Interviewer: What surface does this binder cover?

Designer: A patch of helices, strands and loops on the proteasome lid subunit RPN8/RPN11 from Actinomadura, possibly a single domain of it. The patch mixes aromatic and aliphatic side chains with acidic ones. All the structures and binding changes here come from computation, with nothing measured.

Interviewer: The target is MLTIERAIVDKIIAHARADHPDEACGIVAGPEGSDRPARFIPMTNAERSPTYHSFDNDEWFRVANEMFDNDEEMIVHYHSHTSTEAYPSRTDLDYLRSSLADPRVHRVIVSTQAPDEVEFRSYLLVDGEPVEEEVQIVESYG

The starting minibinder, 68 residues long, is RRIRSFLYFAMASRNDPGFREAMAELIEEVDDLSDEELRERYRAIVEEFEDPEDARQSLELFDRYQNR

Backbone model:
């Protein structure tokens, strides 16, 4: 189950809408070992991307240093789909199955294909396969 | 475990199949390598797949995560 503050969900959706029809991506950092998404970090994606897990290198170095300084780790990775549902594409599946994906990271996919009904779904790797998990949106982490 | 999370994050930063394959092999072995062996393996990967300035920054960042 992904437990996440509404304010962060709203920021992820806003980024996906703002970048539509281009795909958006980024991460949500949180305290190391916490499983608690706390700090929204939108990232620049590679513009030709149905397959991007590429960040701009200077941006990646800055974010990784900030996370180190703050004792943070990546809790959520997100990206958007602009013309398909919030389900892993073939390319997403190839990445997730490659043992390259961290099984502790929540994989959020947002779909902006239906502008009035933005889908927000989350996946974890279970035995090398992406499995949709329940999303619990909270107003604060009590 | 911190260095393992860093390696996953570093691997996610690039859409290069060769880089990702090399990183995956390293991650599978991470618990079996000494700190020095791990660093040398990571250095060889970043020097192969990144320009020299980026490789230097990657290794500096790795050293921060490994030595904490």
């Amino acid at each position: 189950m992904l437990t996440i503050e509404r304010a962060i969900v709203d920021k992820i959706i806003a980024h996906a809408r703002a970048d539509h029809p281009d795909e958006a991506c980024g991460i949500v950092a949180g305290p190391e070992g916490s499983d608690r998404p706390a700090r929204f970090i939108p990232m620049t994606n590679a513009e030709r991307s149905p397959t991007y897990h590429s960040f701009d290198n200077d941006e990646w170095f800055r974010v990784a240093n900030e996370m180190f300084d703050n004792d943070e780790e990546m809790i959520v990775h997100y990206h958007s789909h602009t013309s398909t549902e919030a389900y892993p594409s073939r390319t997403d599946l190839d990445y997730l199955r490659s043992s390259l994906a961290d099984p502790r990271v929540h994989r959020v996919i947002v779909s902006t294909q239906a502008p009035d009904e933005v889908e927000f779904r989350s996946y974890l790797l279970v035995d090398g396969e992406p499995v949709e998990e329940e999303v619990q949106i909270v107003e604060s982490y009590g | 475990r911190r260095i393992r999370s860093f390696l996953y994050f570093a691997m996610a930063s690039r859409n290069d199949p060769g880089f990702r394959e090399a990183m995956a092999e390293l991650i599978e072995e991470v618990d079996d390598l000494s700190d020095e062996e791990l660093r040398e393996r990571y250095r060889a990967i970043v020097e192969e797949f990144e320009d020299p300035e980026d490789a230097r920054q990657s290794l500096e960042l790795f050293d921060r995560y490994q030595n904490r």

Each mutant is compared with the incumbent, the best binder so far. Take Q57I with R64W. In the binder's fourth helix, Gln57 rests on target Phe61, while Arg64 hydrogen-bonds to target Asn65, leans on Phe68 and forms a salt bridge with Asp69. Does the pair improve predicted affinity?

Designer: No, it is far poorer, and no reliable bound arrangement emerges. Lost polar contacts or added bulk might be responsible, but the mutations can't be judged separately.

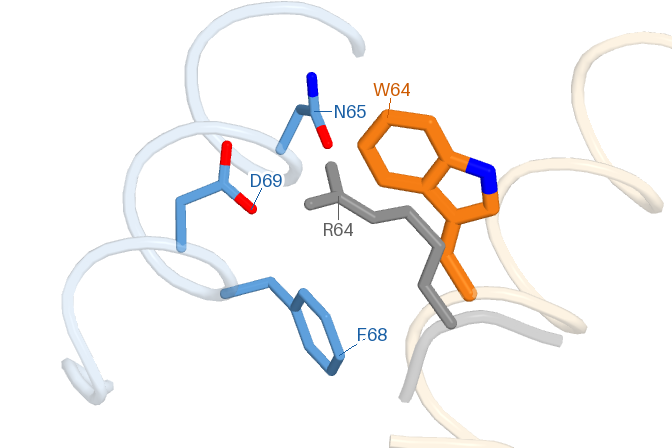
R64W beside target Asn65, Phe68 and Asp69, with the old side chain gray, the new one orange and the target's residues blue. Here and below, any dashes link polar atoms that lie close in one sampled model; only those that persist from model to model count as bonds in the text.

Interviewer: Is R1N with R64V expected to raise affinity? The binder's terminal Arg1 sits near the like charge of target Arg104.

Designer: No real change is expected, so the incumbent stays. Asn1 grazes target Glu32, and Val64 keeps only Phe68. Relieving repulsion may offset the lost salt bridge, which is evidently dispensable in this combination.

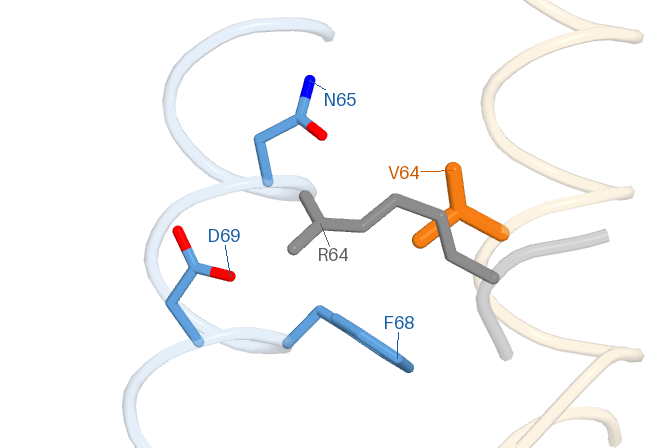
R64V with target Asn65, Phe68 and Asp69.

Interviewer: Met11, in the binder's first helix, touches target Leu100. True or false: M11I weakens predicted binding.

Designer: False, it strengthens it, and this becomes the incumbent. Ile11 also touches Leu100, so the contacts don't explain the gain. A less flexible hydrophobic side chain may cost less to hold in place.

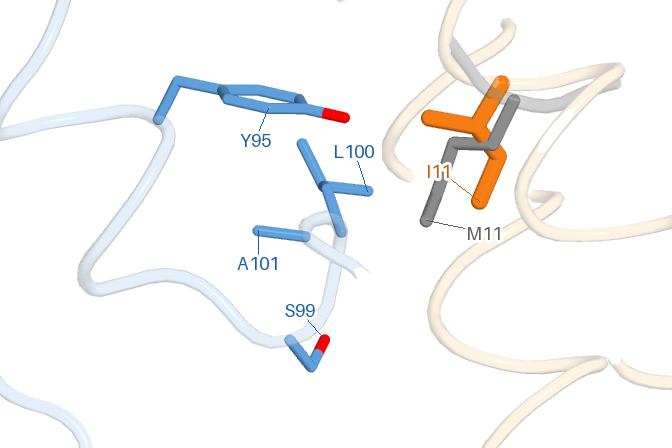
M11I among target Tyr95, Ser99, Leu100 and Ala101.

Interviewer: In that helix, Ser5 hydrogen-bonds to target Arg104 and Ser13 lies against target Trp60. Which way, if any, would S5L with S13A move binding?

Designer: Upward, by prediction, and both carry forward. Leu5 lies along target Glu32 and Glu73. Ala13 meets Trp60 and Phe55, with a backbone hydrogen bond to the latter. Both residues favor helices and add nonpolar contact, so either could contribute.

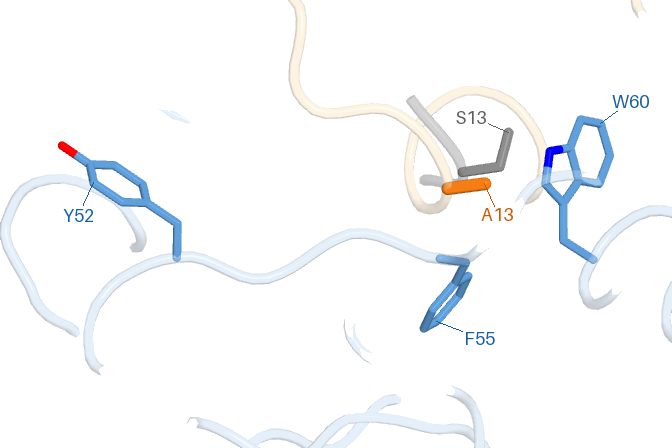
S13A near target Tyr52, Phe55 and Trp60.

Interviewer: Does L5V, shortening the leucine beside those glutamates, beat the incumbent's affinity?

Designer: No, modelled affinity is about equal, and leucine stays. Val5 keeps target Glu73 but loses Glu32, suggesting that the extra reach matters little.

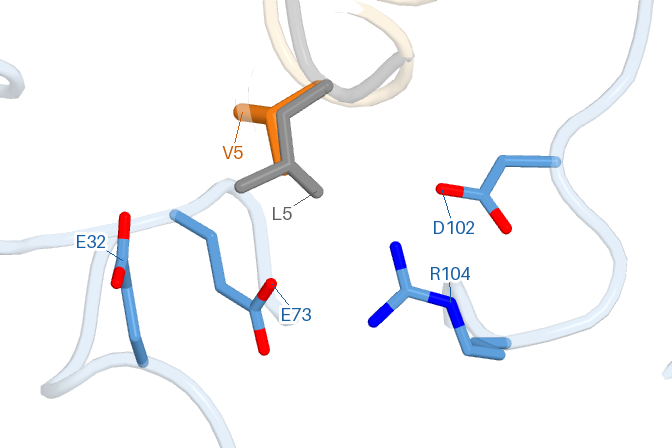
L5V with target Glu32, Glu73, Asp102 and Arg104.

Interviewer: Binder Phe9 fills a pocket of target Ile27, Phe55, Trp60, Val63, Ala64, Met67 and Met74. Asp54, in the fourth helix, hydrogen-bonds to target Asn57 and touches Phe61, near acidic Asp58. Should F9Y with D54N increase affinity?

Designer: No, a decrease is expected. Tyr9 hydrogen-bonds to the Met74 backbone but loses much of the pocket, and Asn54 drops the hydrogen bond to Asn57. A hydroxyl may suit that greasy hollow poorly, though either mutation could be the cause.

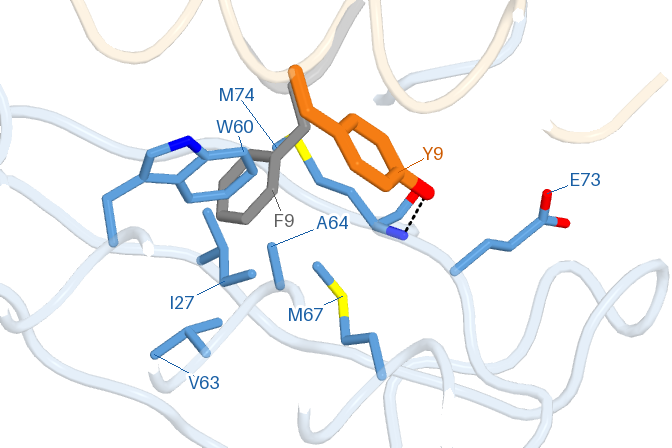
F9Y amid target Ile27, Trp60, Val63, Ala64, Met67 and Met74.

Interviewer: True or false: R64E, reversing the charge that pairs with target Asp69, makes a weaker binder.

Designer: True, far weaker in the prediction, with no trustworthy placement on the target. Glutamate probably repels Asp69.

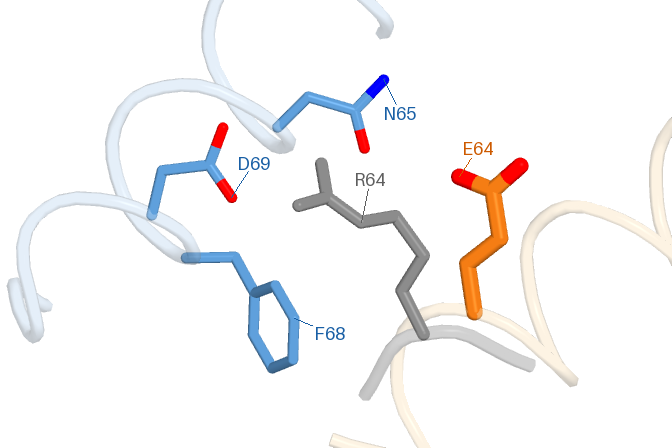
R64E beside target Asn65, Phe68 and Asp69.

Interviewer: Where would R64N, a neutral replacement for the same arginine, take binding?

Designer: Downward, as computed. Asn64 retains target Phe68 but loses Asn65 and Asp69. Valine loses those too, yet its mutant holds level, perhaps through R1N or because a nonpolar group suits the ring better.

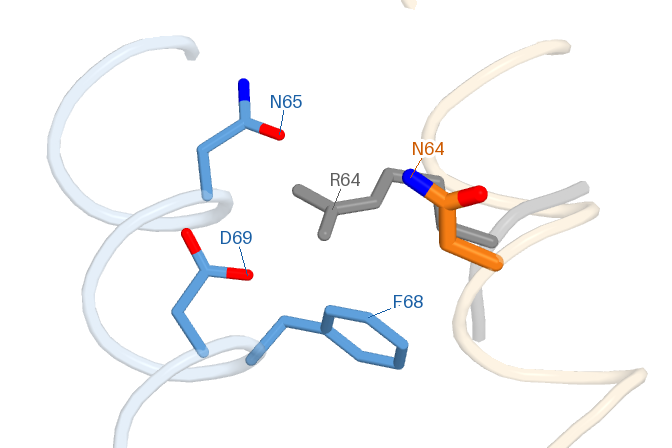
R64N with target Asn65, Phe68 and Asp69.

Interviewer: Near the binder's N-terminus, Arg2 forms salt bridges with target Glu32 and Asp71 and touches Phe68. Does R2A give better affinity?

Designer: No, poorer affinity is predicted. Ala2 makes no lasting contact, presumably lacking both the reach and the charge for this acidic edge.

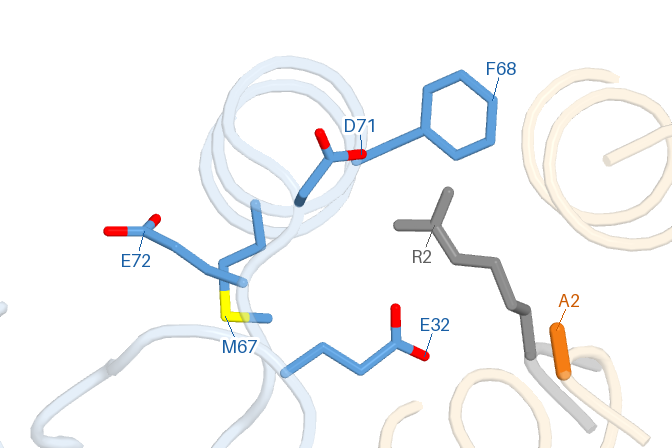
R2A near target Glu32, Phe68 and Asp71.

Interviewer: Is D54E expected to help? It lengthens the binder's aspartate against target Asn57 and Phe61.

Designer: No, affinity is expected to fall. Glu54 still hydrogen-bonds to Asn57 but no longer nestles against it or Phe61. The shorter acid seems to fit more snugly.

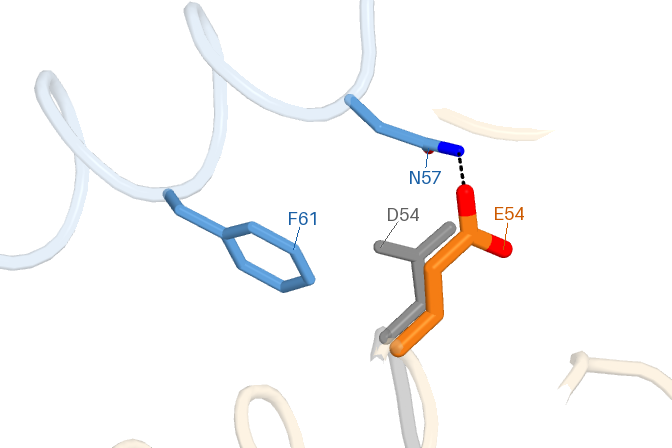
D54E with target Asn57 and Phe61.

Interviewer: Glu50, in a binder loop, hydrogen-bonds to target Asn57, and Arg64 still pairs with target Asp69. True or false: E50R with R64D weakens binding.

Designer: True, the predicted loss is large, and the binder finds no convincing position. Another acid facing Asp69 echoes R64E, although E50R may contribute.

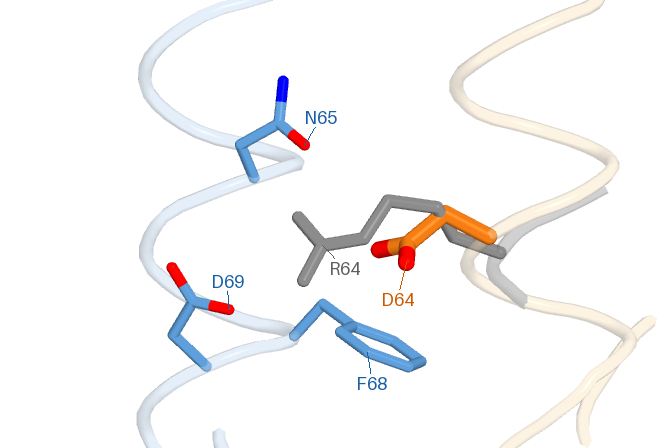
R64D, laid onto the earlier design's pose, beside target Asn65, Phe68 and Asp69.

Interviewer: Arg14, in the loop after the binder's first helix, brushes target Asn57. Arg20, in the second helix, lies across target Tyr95 and Leu100. What does R14S with R20Y do to binding?

Designer: The prediction goes down. Ser14 skims target His53, and Tyr20 settles against that histidine instead. Leaving Tyr95 and Leu100 may be the cost, but neither mutation is isolated.

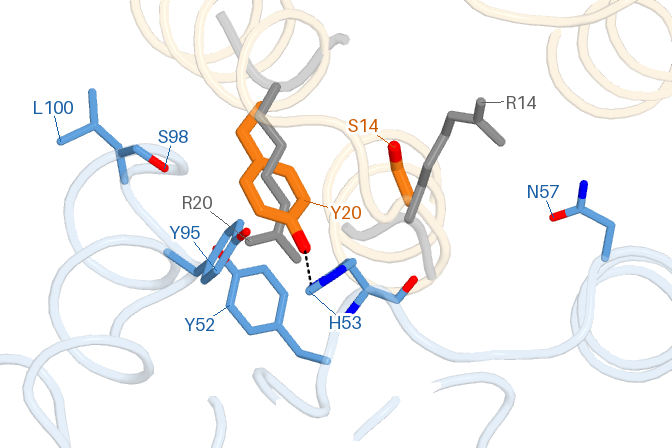
R14S and R20Y among target His53, Asn57, Tyr95 and Leu100.

Interviewer: Leu61, in the binder's fourth helix, contacts target Phe61, Ala64 and Asn65. Does L61V improve on the incumbent?

Designer: Yes, predicted affinity is better, and it takes over. Val61 keeps only Asn65 in this model, so the contacts offer no explanation. A smaller side chain might let the helices settle together.

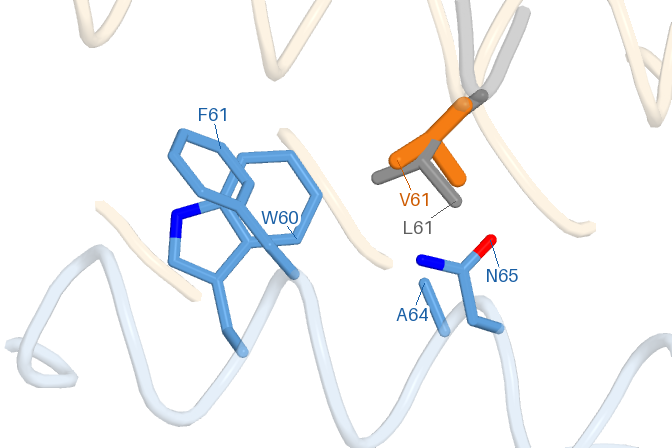
L61V with target Trp60, Phe61, Ala64 and Asn65.

Interviewer: Binder loop residue Asn15 lightly touches target Tyr52, His53, Ser54 and Thr91, while Glu50 bonds to target Asn57. Should N15A with E50M raise affinity?

Designer: Yes, an increase is expected, and both join the incumbent. Ala15 sits against Tyr52 and makes a backbone hydrogen bond to Ser54, while Met50 just grazes target Trp60 and Phe61. The loop may seat more closely, or shedding an acid near an acidic surface may help.

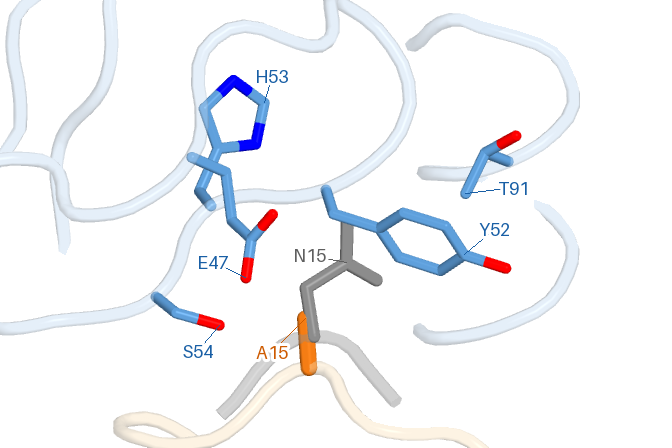
N15A near target Tyr52, His53, Ser54 and Thr91.

Interviewer: Tyr65, in the binder's fourth helix, rests against target Ala64 and Phe68 and hydrogen-bonds to both backbones. True or false: Y65R weakens binding.

Designer: True, and by a lot in the model. Arg65 keeps the bond to Ala64 and touches Phe68, but loses the other bond, and the binder's first helix sheds contacts too. A flexible, charged chain probably substitutes poorly for the ring.

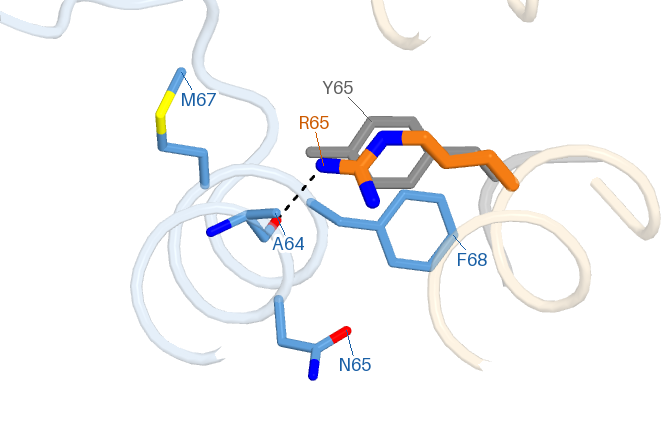
Y65R with target Ala64, Asn65, Met67 and Phe68.

Interviewer: Ala12, in the first helix, touches target Met74, and Glu28, in the second, hydrogen-bonds to target Ser99. Which way does A12D with E28Q move binding?

Designer: Predicted binding stays put, as does the incumbent. Asp12 adds contact with target His77, a hydrogen bond to Tyr95 and a salt bridge with Arg107, while Gln28 hardly reaches Ser99. The lost bond, or the cost of stripping water from aspartate, may cancel the gains.

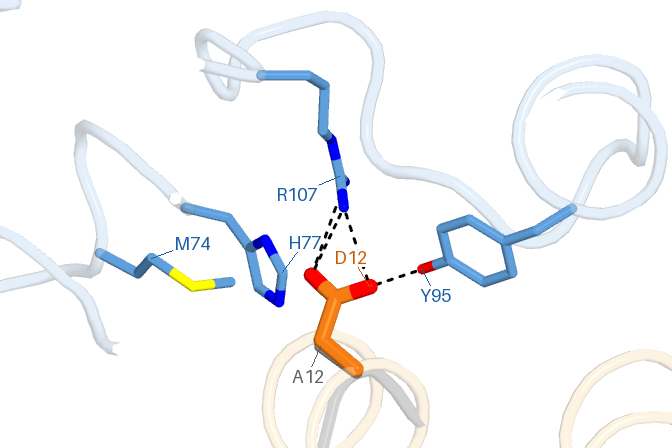
A12D among target Met74, His77, Tyr95 and Arg107.

Interviewer: Does F9L, in the target's hydrophobic pocket around Trp60 and Met74, give better affinity?

Designer: No, computed affinity is poorer. Leu9 reaches only target Trp60 and Ala64, apparently too small to fill the space.

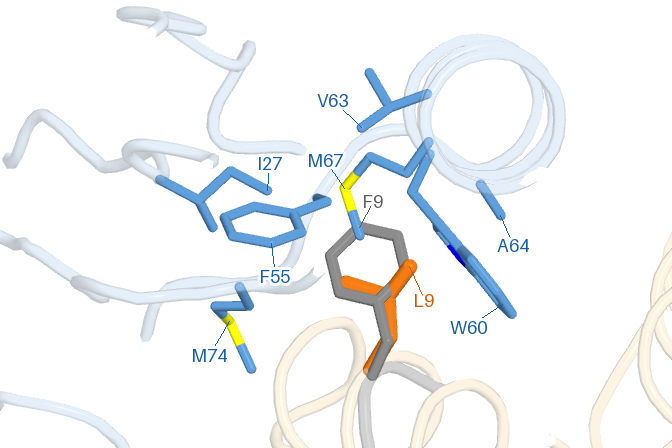
F9L amid target Ile27, Phe55, Trp60, Val63, Ala64, Met67 and Met74.

Interviewer: Is Y65F expected to increase affinity? It removes the hydroxyl that bonds to the target backbone at Ala64 and Phe68.

Designer: No, a decrease is expected. Phe65 still touches both residues but makes neither hydrogen bond. Together with Y65R, that suggests both ring and hydroxyl matter.

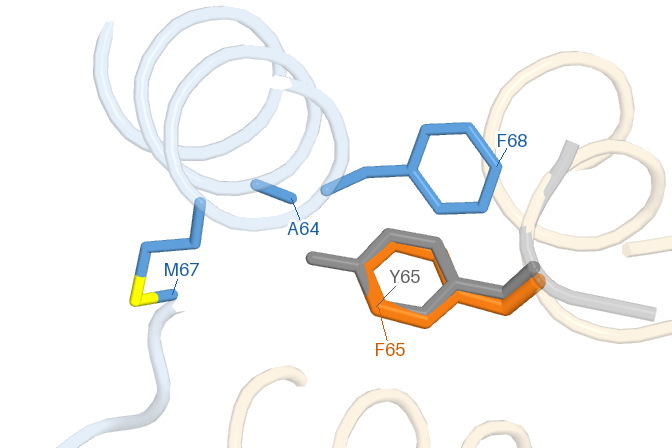
Y65F beside target Ala64, Met67 and Phe68.

Interviewer: Which design comes out best overall?

Designer: The one carrying S5L, M11I, S13A, N15A, E50M and L61V. It is predicted to bind far better than the start, with a confidently modelled interface.

Its sequence is RRIRLFLYFAIAARADPGFREAMAELIEEVDDLSDEELRERYRAIVEEFMDPEDARQSLEVFDRYQNR

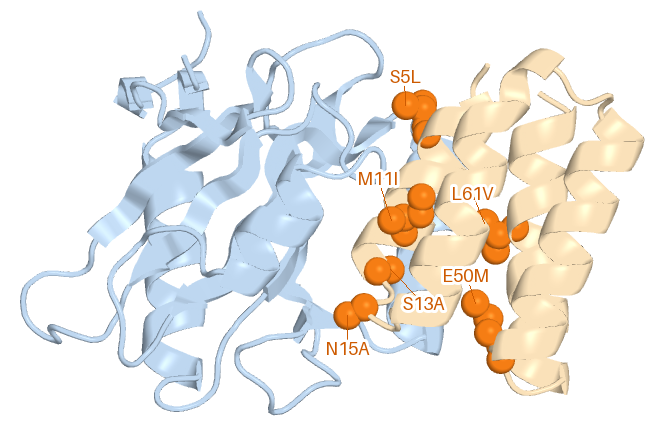
The whole final complex, with the target pale blue, the binder pale orange and the side chains that differ from the start as orange spheres.

Interviewer: What does this target want from a binder?

Designer: The predictions favor phenylalanine at binder position 9, filling the pocket by target Trp60, and tyrosine at 65, bonding to the target backbone. They favor arginines at 2 and 64 facing the target's acids, and the short aspartate at 54 beside Asn57. Branched hydrophobic residues suit 5, 11 and 61. Alanines at 13 and 15 and methionine at 50 belong to favorable pairs, so their individual worth is uncertain.

They argue against an acid at 64, arginine at 65, a smaller side chain at 9, and stripping away Arg2's charge and reach or Tyr65's hydroxyl. Extra polar contacts, like those of aspartate at 12, don't guarantee better predicted affinity.